Swaps in a minibinder against a HEPN domain-containing protein

The target was a HEPN domain-containing protein from Thermoanaerobacteraceae.

Target sequence: MYKEMFRELSLKINDSDNPYKKDDLEIVEEYPNKCSYYIEKVVSMESAILIARFRMEPEDYRNYIMELDRSRKIAHDALIAETKILNKICQIYGYPEIYNGSFENRNEIAEFAKKIVDEFFEKRQRAV

Starting minibinder: LLKGWKDLSPEQLVKYFLIYEEILELVLPNFREKAIENGVDPDDPEVVHDLREHFEENVDEFFQ

Backbone model:
């Protein structure tokens, strides 16, 4: 599925007269693998966070959470950087950009984050 | 829950992941502020674990 999505872009690059087309093709071919790598890291870290509480002392768990959150943010930033590189290639060859990191729904995101927290504390009050 | 993420296209997966991260980055300071208002220690490992579990149970609702 994802191979077909970039096939048209690869054909456009290969048909061009761009002297750097070999490098551009390599980036397009590796992008799905880089996406999977970073996202699999995040999924693994998220599973570890919930399980780790049962395997370590409270103080160690706090430090573990902080370290995993830092690692997740690094993977997130790396994925954005790789996507920006691909977007430049897409633009050069007339292919639609992949996601550009802009959130048109920022207010909805902020409202949802507040709702999550409000509901958390509402549930705690009811659990008496 | 990141269930079903292997069925998404790379562009869908990047968008999902980036929005997921943005929601979480806003939840954490809101949680700290609300915890203080409620007399709860925002650094208590039990509270942190319960918040993370609650977040994971509910975050996919945004994408429905």
């Amino acid at each position: 599925m994802y191979k077909e999505m970039f096939r048209e872009l690869s054909l456009k690059i290969n048909d061009s007269d761009n002297p750097y087309k070999k490098d551009d093709l390599e980036i397009v071919e590796e992008y799905p693998n880089k996406c999977s790598y970073y996202i699999e890291k995040v999924v693994s870290m998220e599973s570890a966070i919930l399980i780790a509480r049962f395997r370590m002392e409270p103080e160690d768990y706090r430090n573990y959470i902080m370290e995993l959150d830092r690692s997740r943010k690094i993977a997130h930033d790396a994925l954005i950087a790789e996507t920006k590189i691909l977007n430049k290639i897409c633009q050069i060859y007339g292919y639609p950009e992949i996601y550009n990191g802009s959130f048109e729904n920022r207010n909805e995101i902020a409202e949802f984050a507040k709702k999550i927290v409000d509901e958390f504390f509402e549930k705690r009050q009811r659990a008496v | 829950l990141l269930k079903g993420w292997k069925d998404l296209s790379p562009e869908q997966l990047v968008k999902y992941f980036l929005i997921y991260e943005e929601i979480l980055e806003l939840v954490l300071p809101n949680f700290r502020e609300k915890a203080i208002e409620n007399g709860v220690d925002p650094d208590d490992p039990e509270v942190v674990h319960d918040l993370r579990e609650h977040f994971e149970e509910n975050v996919d609702e945004f994408f429905q």

Every structure here, and every reported gain, loss or neutral effect, is a computational estimate rather than a measurement.

1. The first mutant of the starting binder, our initial template, carried I19->V and E56->D. I19, on the first helix, lay against target F103 and I109; E56, on the second, sat near the like-charged target E46. The predicted outcome was a loss of engagement. The shorter valine only grazed target I109, while aspartate preserved the charge repulsion.

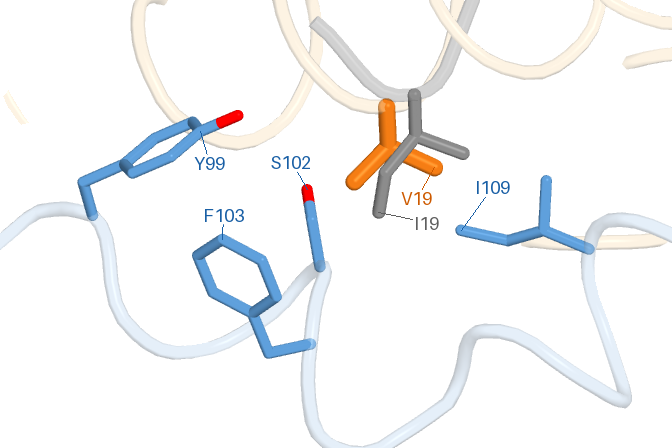
I19->V beside target Y99, F103 and I109, with the old side chain gray, the new one orange and target residues blue. Only one of the repeated predictions is pictured each time, with dashes for its possible hydrogen bonds; a bond that most other predictions lack is treated as absent in the text.

2. V14->K, L51->I and R52->Y came together. V14 touched target C35 and L79, L51 touched target F120, and R52 paired with target D69, close to target R72. In silico, the swaps lowered affinity. I51 kept its contact, K14 turned to target Y99, and Y52 met target I49. Losing both a hydrophobic contact patch and a salt bridge probably outweighed the new packing.

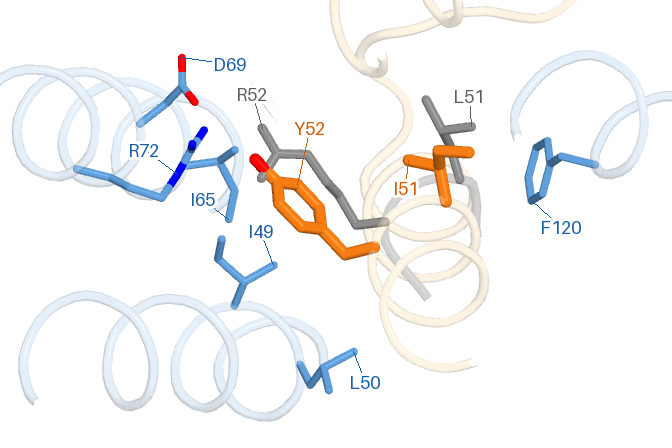
R52->Y and L51->I with target I49, D69, R72 and F120.

3. I19->V, at the contact with target F103 and I109, was now paired with V59->I, which altered a residue just brushing target F112. The interface was predicted to bind about as before, so the template stayed. V19 held target I109, and I59 remained marginal. Valine thus seemed tolerable at 19, casting suspicion on E56->D in the first mutant.

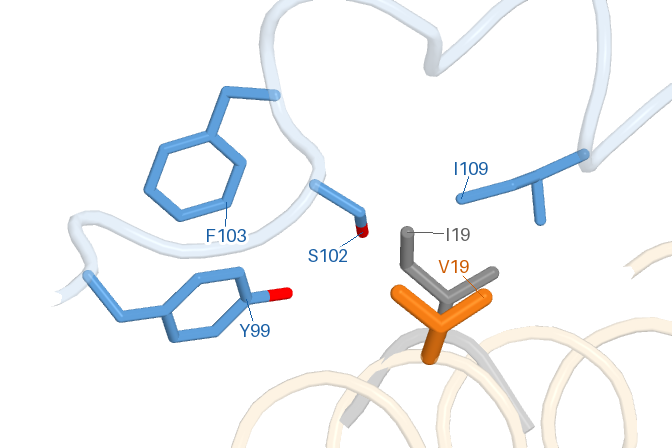
I19->V with target Y99, S102, F103 and I109.

4. H54->F and N58->L changed the second helix. H54 lay among target I116, E119, F120 and K123, hydrogen bonding to the I116 backbone; N58 also touched that isoleucine. This mutant was predicted to bind more tightly and became the template. F54 gave up the hydrogen bond but kept the same neighbors, L58 stayed on target I116, and binder F55 joined them. Nonpolar side chains probably suited this greasy helix face better, though neither swap was tested alone.

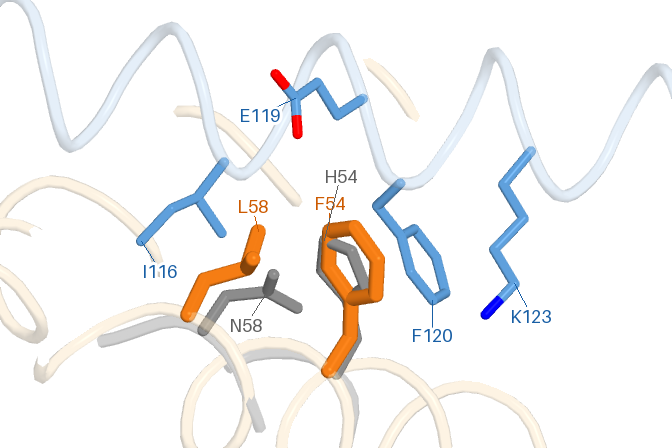
H54->F and N58->L with target I116, E119, F120 and K123.

5. V27->L and A35->L enlarged two first-helix residues, V27 against target A113 and I116, and A35 against target F121. The computed outcome was a large loss, with no reliable placement of the binder. Small side chains may be needed where these helices approach closely.

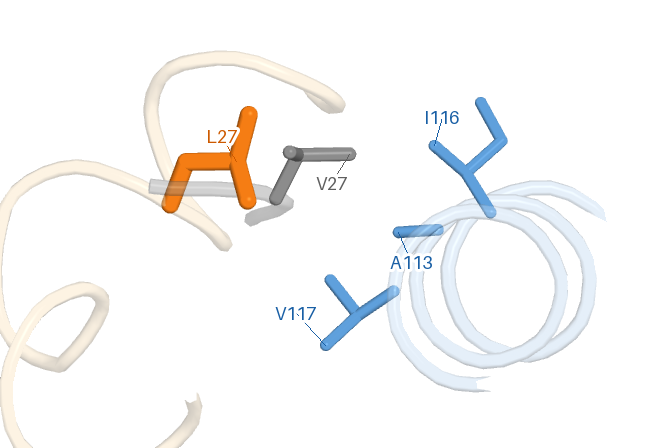
V27->L laid onto the template's pose, with target A113, I116 and V117.

6. Next came E11->S, E21->D and I23->M. E11 touched target I98, E21 formed a salt bridge with target R72, and I23 rested on target F112 and A113. Modelled affinity fell sharply. S11 kept its partner, M23 shifted to target I109 and F112, and D21 hydrogen bonded to target H76. Aspartate was perhaps too short to reach the arginine, and binder L24 lost that contact too.

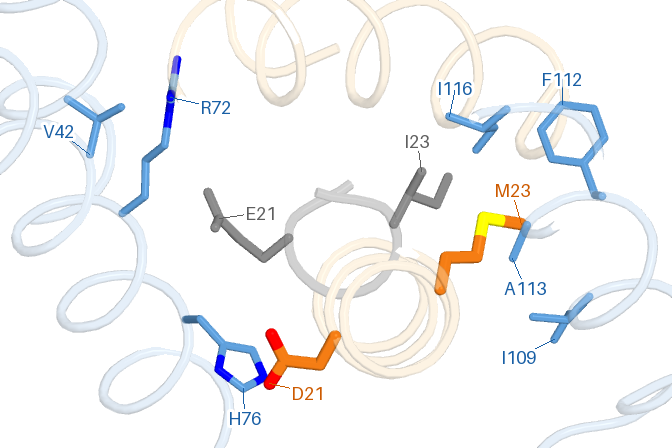
I23->M and E21->D with target R72, H76, I109, F112 and A113.

7. L8->I changed a loop residue whose backbone hydrogen bonded to target Y2, and F54->M replaced the ring lying among target I116, E119, F120 and K123. The mutant was predicted to bind far worse and could not be docked convincingly. Flexible methionine may have been a poor substitute for a flat ring, or a beta-branched residue may have disturbed the loop.

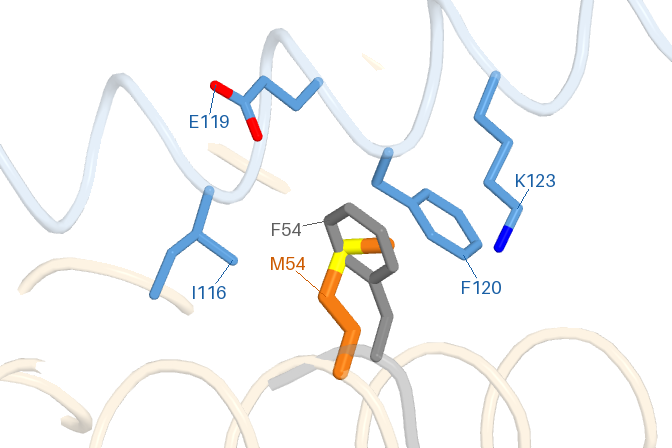
F54->M laid onto the template's pose, with target I116, E119, F120 and K123.

8. K15->E reversed a charge beside target Y99, while F54->H restored the original residue at the target I116 and F120 patch. Predicted binding was much weaker than the template's, with no dependable binding mode. Histidine had been compatible with the starting complex, so the reversion alone seemed an incomplete explanation, and K15->E may have contributed.

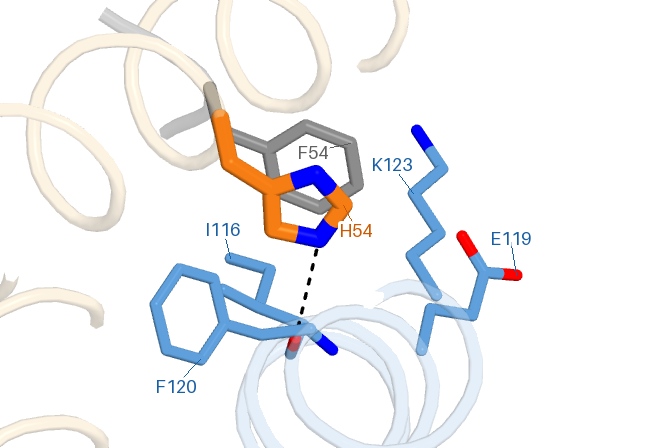
F54->H with target I116, E119, F120 and K123.

9. H49->F and R52->Y altered the second helix, where H49 touched target L50 and R53, and R52 touched target I49 while pairing with D69. The result for computed engagement was a loss. F49 moved to target I49 and Y61, and Y52 reached target I49, I65 and L68. As in the second mutant, the added hydrophobic contact apparently did not repay the missing salt bridge, although tyrosine was never tested by itself.

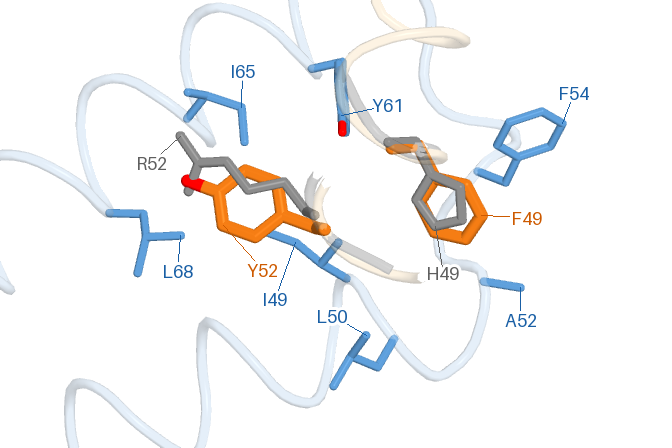
H49->F and R52->Y with target I49, L50, Y61, I65 and L68.

10. L28->P replaced a residue skimming target D69, and R52->L replaced that aspartate's salt-bridge partner. In silico, affinity dropped steeply and the binder's position became uncertain. Leucine could not supply the charge, and proline, lacking a backbone NH, may well have distorted the first helix.

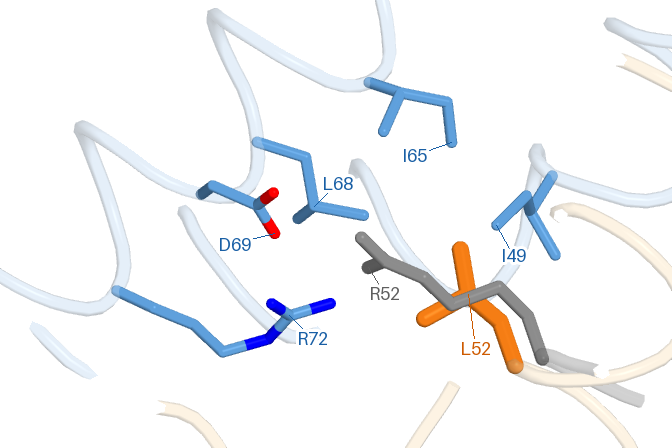
R52->L laid onto the template's pose, with target I49, I65, D69 and R72.

11. D7->E lengthened a loop residue with no consistent target contact, and F62->L shrank one nestled against target E108, I109 and F112. The prediction was for far worse binding, without a trustworthy complex. Losing the aromatic ring was the likelier cause, though D7 might have supported the binder's own loop.

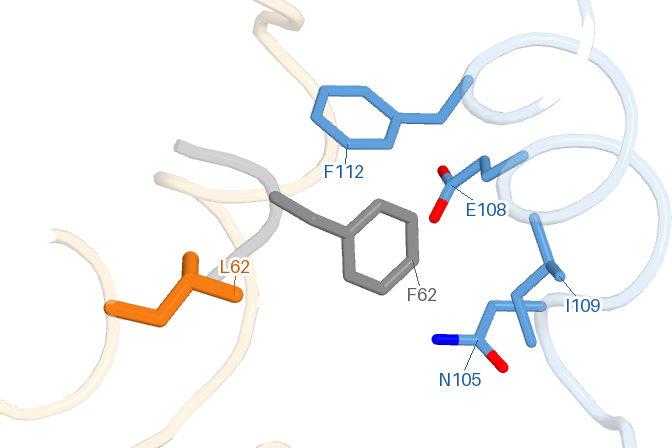
F62->L laid onto the template's pose, with target E108, I109 and F112.

12. L2->R and N30->I followed. L2 lightly touched target I39 and V43, and N30 met target V117. This mutant was predicted to bind much less tightly than the template. R2 found no lasting partner, whereas I30 spread over target A113, K114 and V117. Binder E61 meanwhile lost target F112 and K115, so the broader contact may have come with less favorable seating elsewhere.

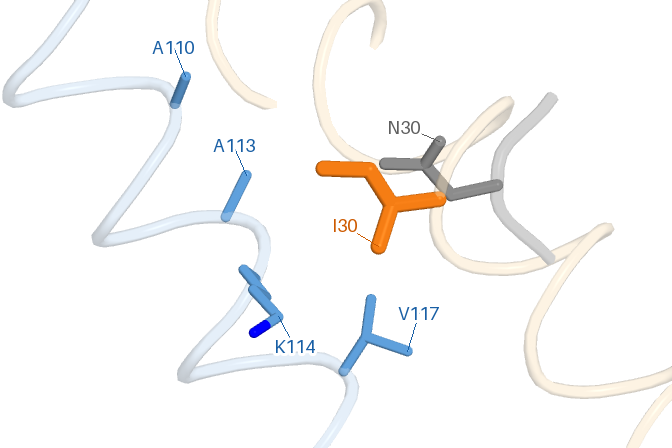
N30->I with target A110, A113, K114 and V117.

13. L8->D and L24->E put acids in place of L8, whose backbone bonded to target Y2, and L24, which lay along target R72. Predicted engagement suffered a large loss. D8 disengaged, and binder P10 and L13 lost contacts nearby. Instead of pairing with the arginine, E24 ended up near target E46, where repulsion was likely.

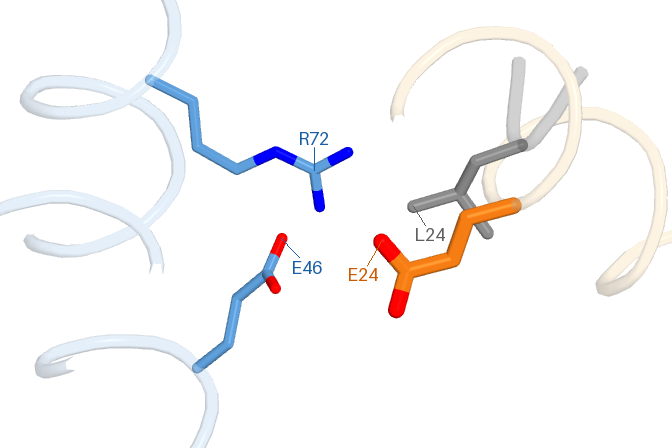
L24->E with target E46 and R72.

14. L8->M, L26->Q and E56->Q were combined. L8 made the backbone bond to target Y2, L26 touched target I109 and A110, and E56 sat near target E46. In silico, affinity rose, and this mutant became the template. M8 only grazed target Y2, and Q26 kept just A110, but Q56 hydrogen bonded to the target E46 backbone. Binder E25 also gained a salt bridge with target K73. Replacing repulsion with a hydrogen bond was an attractive explanation, though the swaps were not separated.

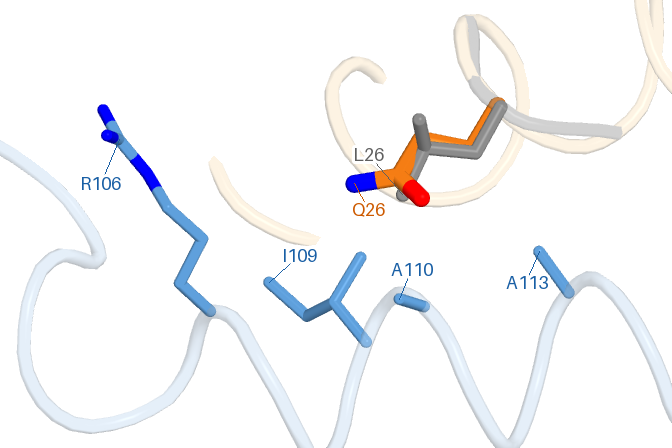
L26->Q with target R106, I109, A110 and A113.

15. L13->I, L24->Q and Q56->V changed the residues contacting target I39, R72 and the E46 backbone, respectively. The modelled interface bound far worse. I13 added target C35, but Q24 merely brushed target D69, and V56 had no stable contact. Losing the hydrogen bond probably hurt, and once again a polar residue at 24 failed to keep the arginine contact.

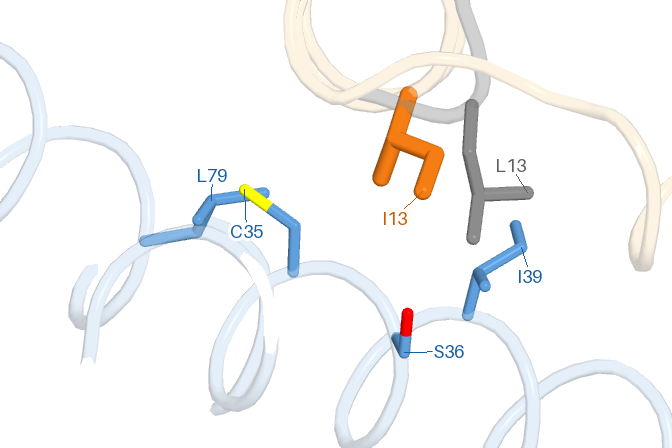
L13->I with target C35, S36, I39 and L79.

16. W5->F and Y20->R replaced two aromatics. W5, in the opening loop, covered target E40 and V43, while Y20 leaned on target E46 and hydrogen bonded to it. The mutant was predicted to bind less tightly than the template. F5 retained only target V43, and R20 formed a salt bridge with target E46. That pairing may not have compensated for the lost ring surface, or for binder E25 losing its bridge to target R72.

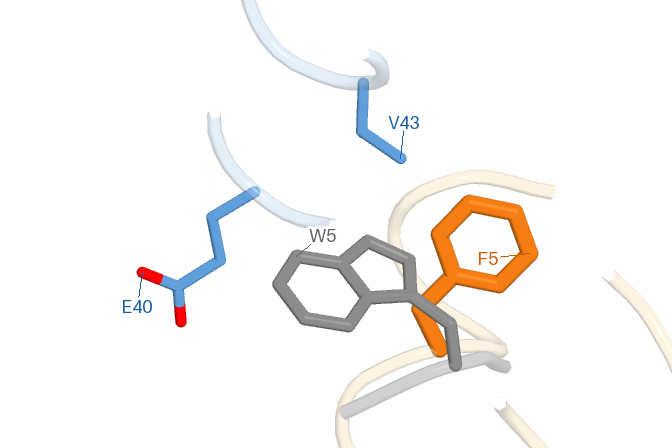
W5->F with target E40 and V43.

17. L18->W, K34->I and E61->W were made together. L18 sat among target H76, I80, Y99 and N100; K34 touched target V117 and F121 and paired with D118; E61 touched target F112 and paired with K115. The computed outcome was a large loss, leaving no credible bound arrangement. Tryptophan may have overfilled the site at 18, and both other swaps removed salt-bridge partners.

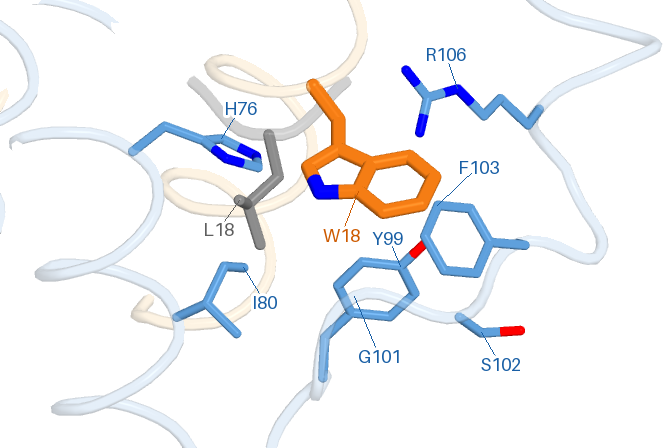
L18->W with target H76, I80, Y99, F103 and R106.

The best design was mutant 14, which carried L8->M, L26->Q, H54->F, E56->Q and N58->L. Its interface was confidently modelled, and it was predicted to bind far better than the starting design.

Final sequence: LLKGWKDMSPEQLVKYFLIYEEILEQVLPNFREKAIENGVDPDDPEVVHDLREFFQELVDEFFQ

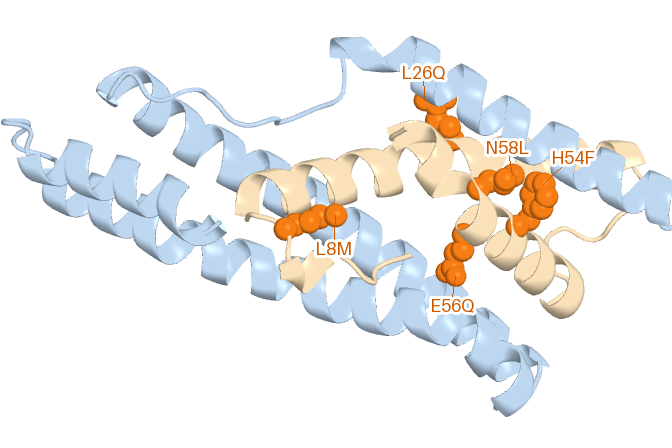
The whole final complex, with the target pale blue, the binder pale orange and the changed side chains as orange spheres.

The predictions favored a broad hydrophobic contact with the target helix bearing I109, F112, I116, F120 and F121. On the binder, that meant aromatics at 31, 54 and 62, aliphatic residues at 23 and 51, and small ones at 27 and 35. Along the other side, W5, L13, V14, F17 and L18 covered the surface around target C35, I39, V43, H76 and L79.

The favored polar arrangement was neutral glutamine at 56 and tyrosine at 20 by target E46, with leucine at 24 and full-length glutamates at 21 and 25 by target R72. Binder K34, R52 and E61 matched target D118, D69 and K115.

Since swaps always came in groups, these preferences remain inferences. The predictions argued against acids near target E46, trading salt bridges for hydrophobic bulk, shrinking the aromatic anchors, crowding close helix contacts and putting proline inside a helix.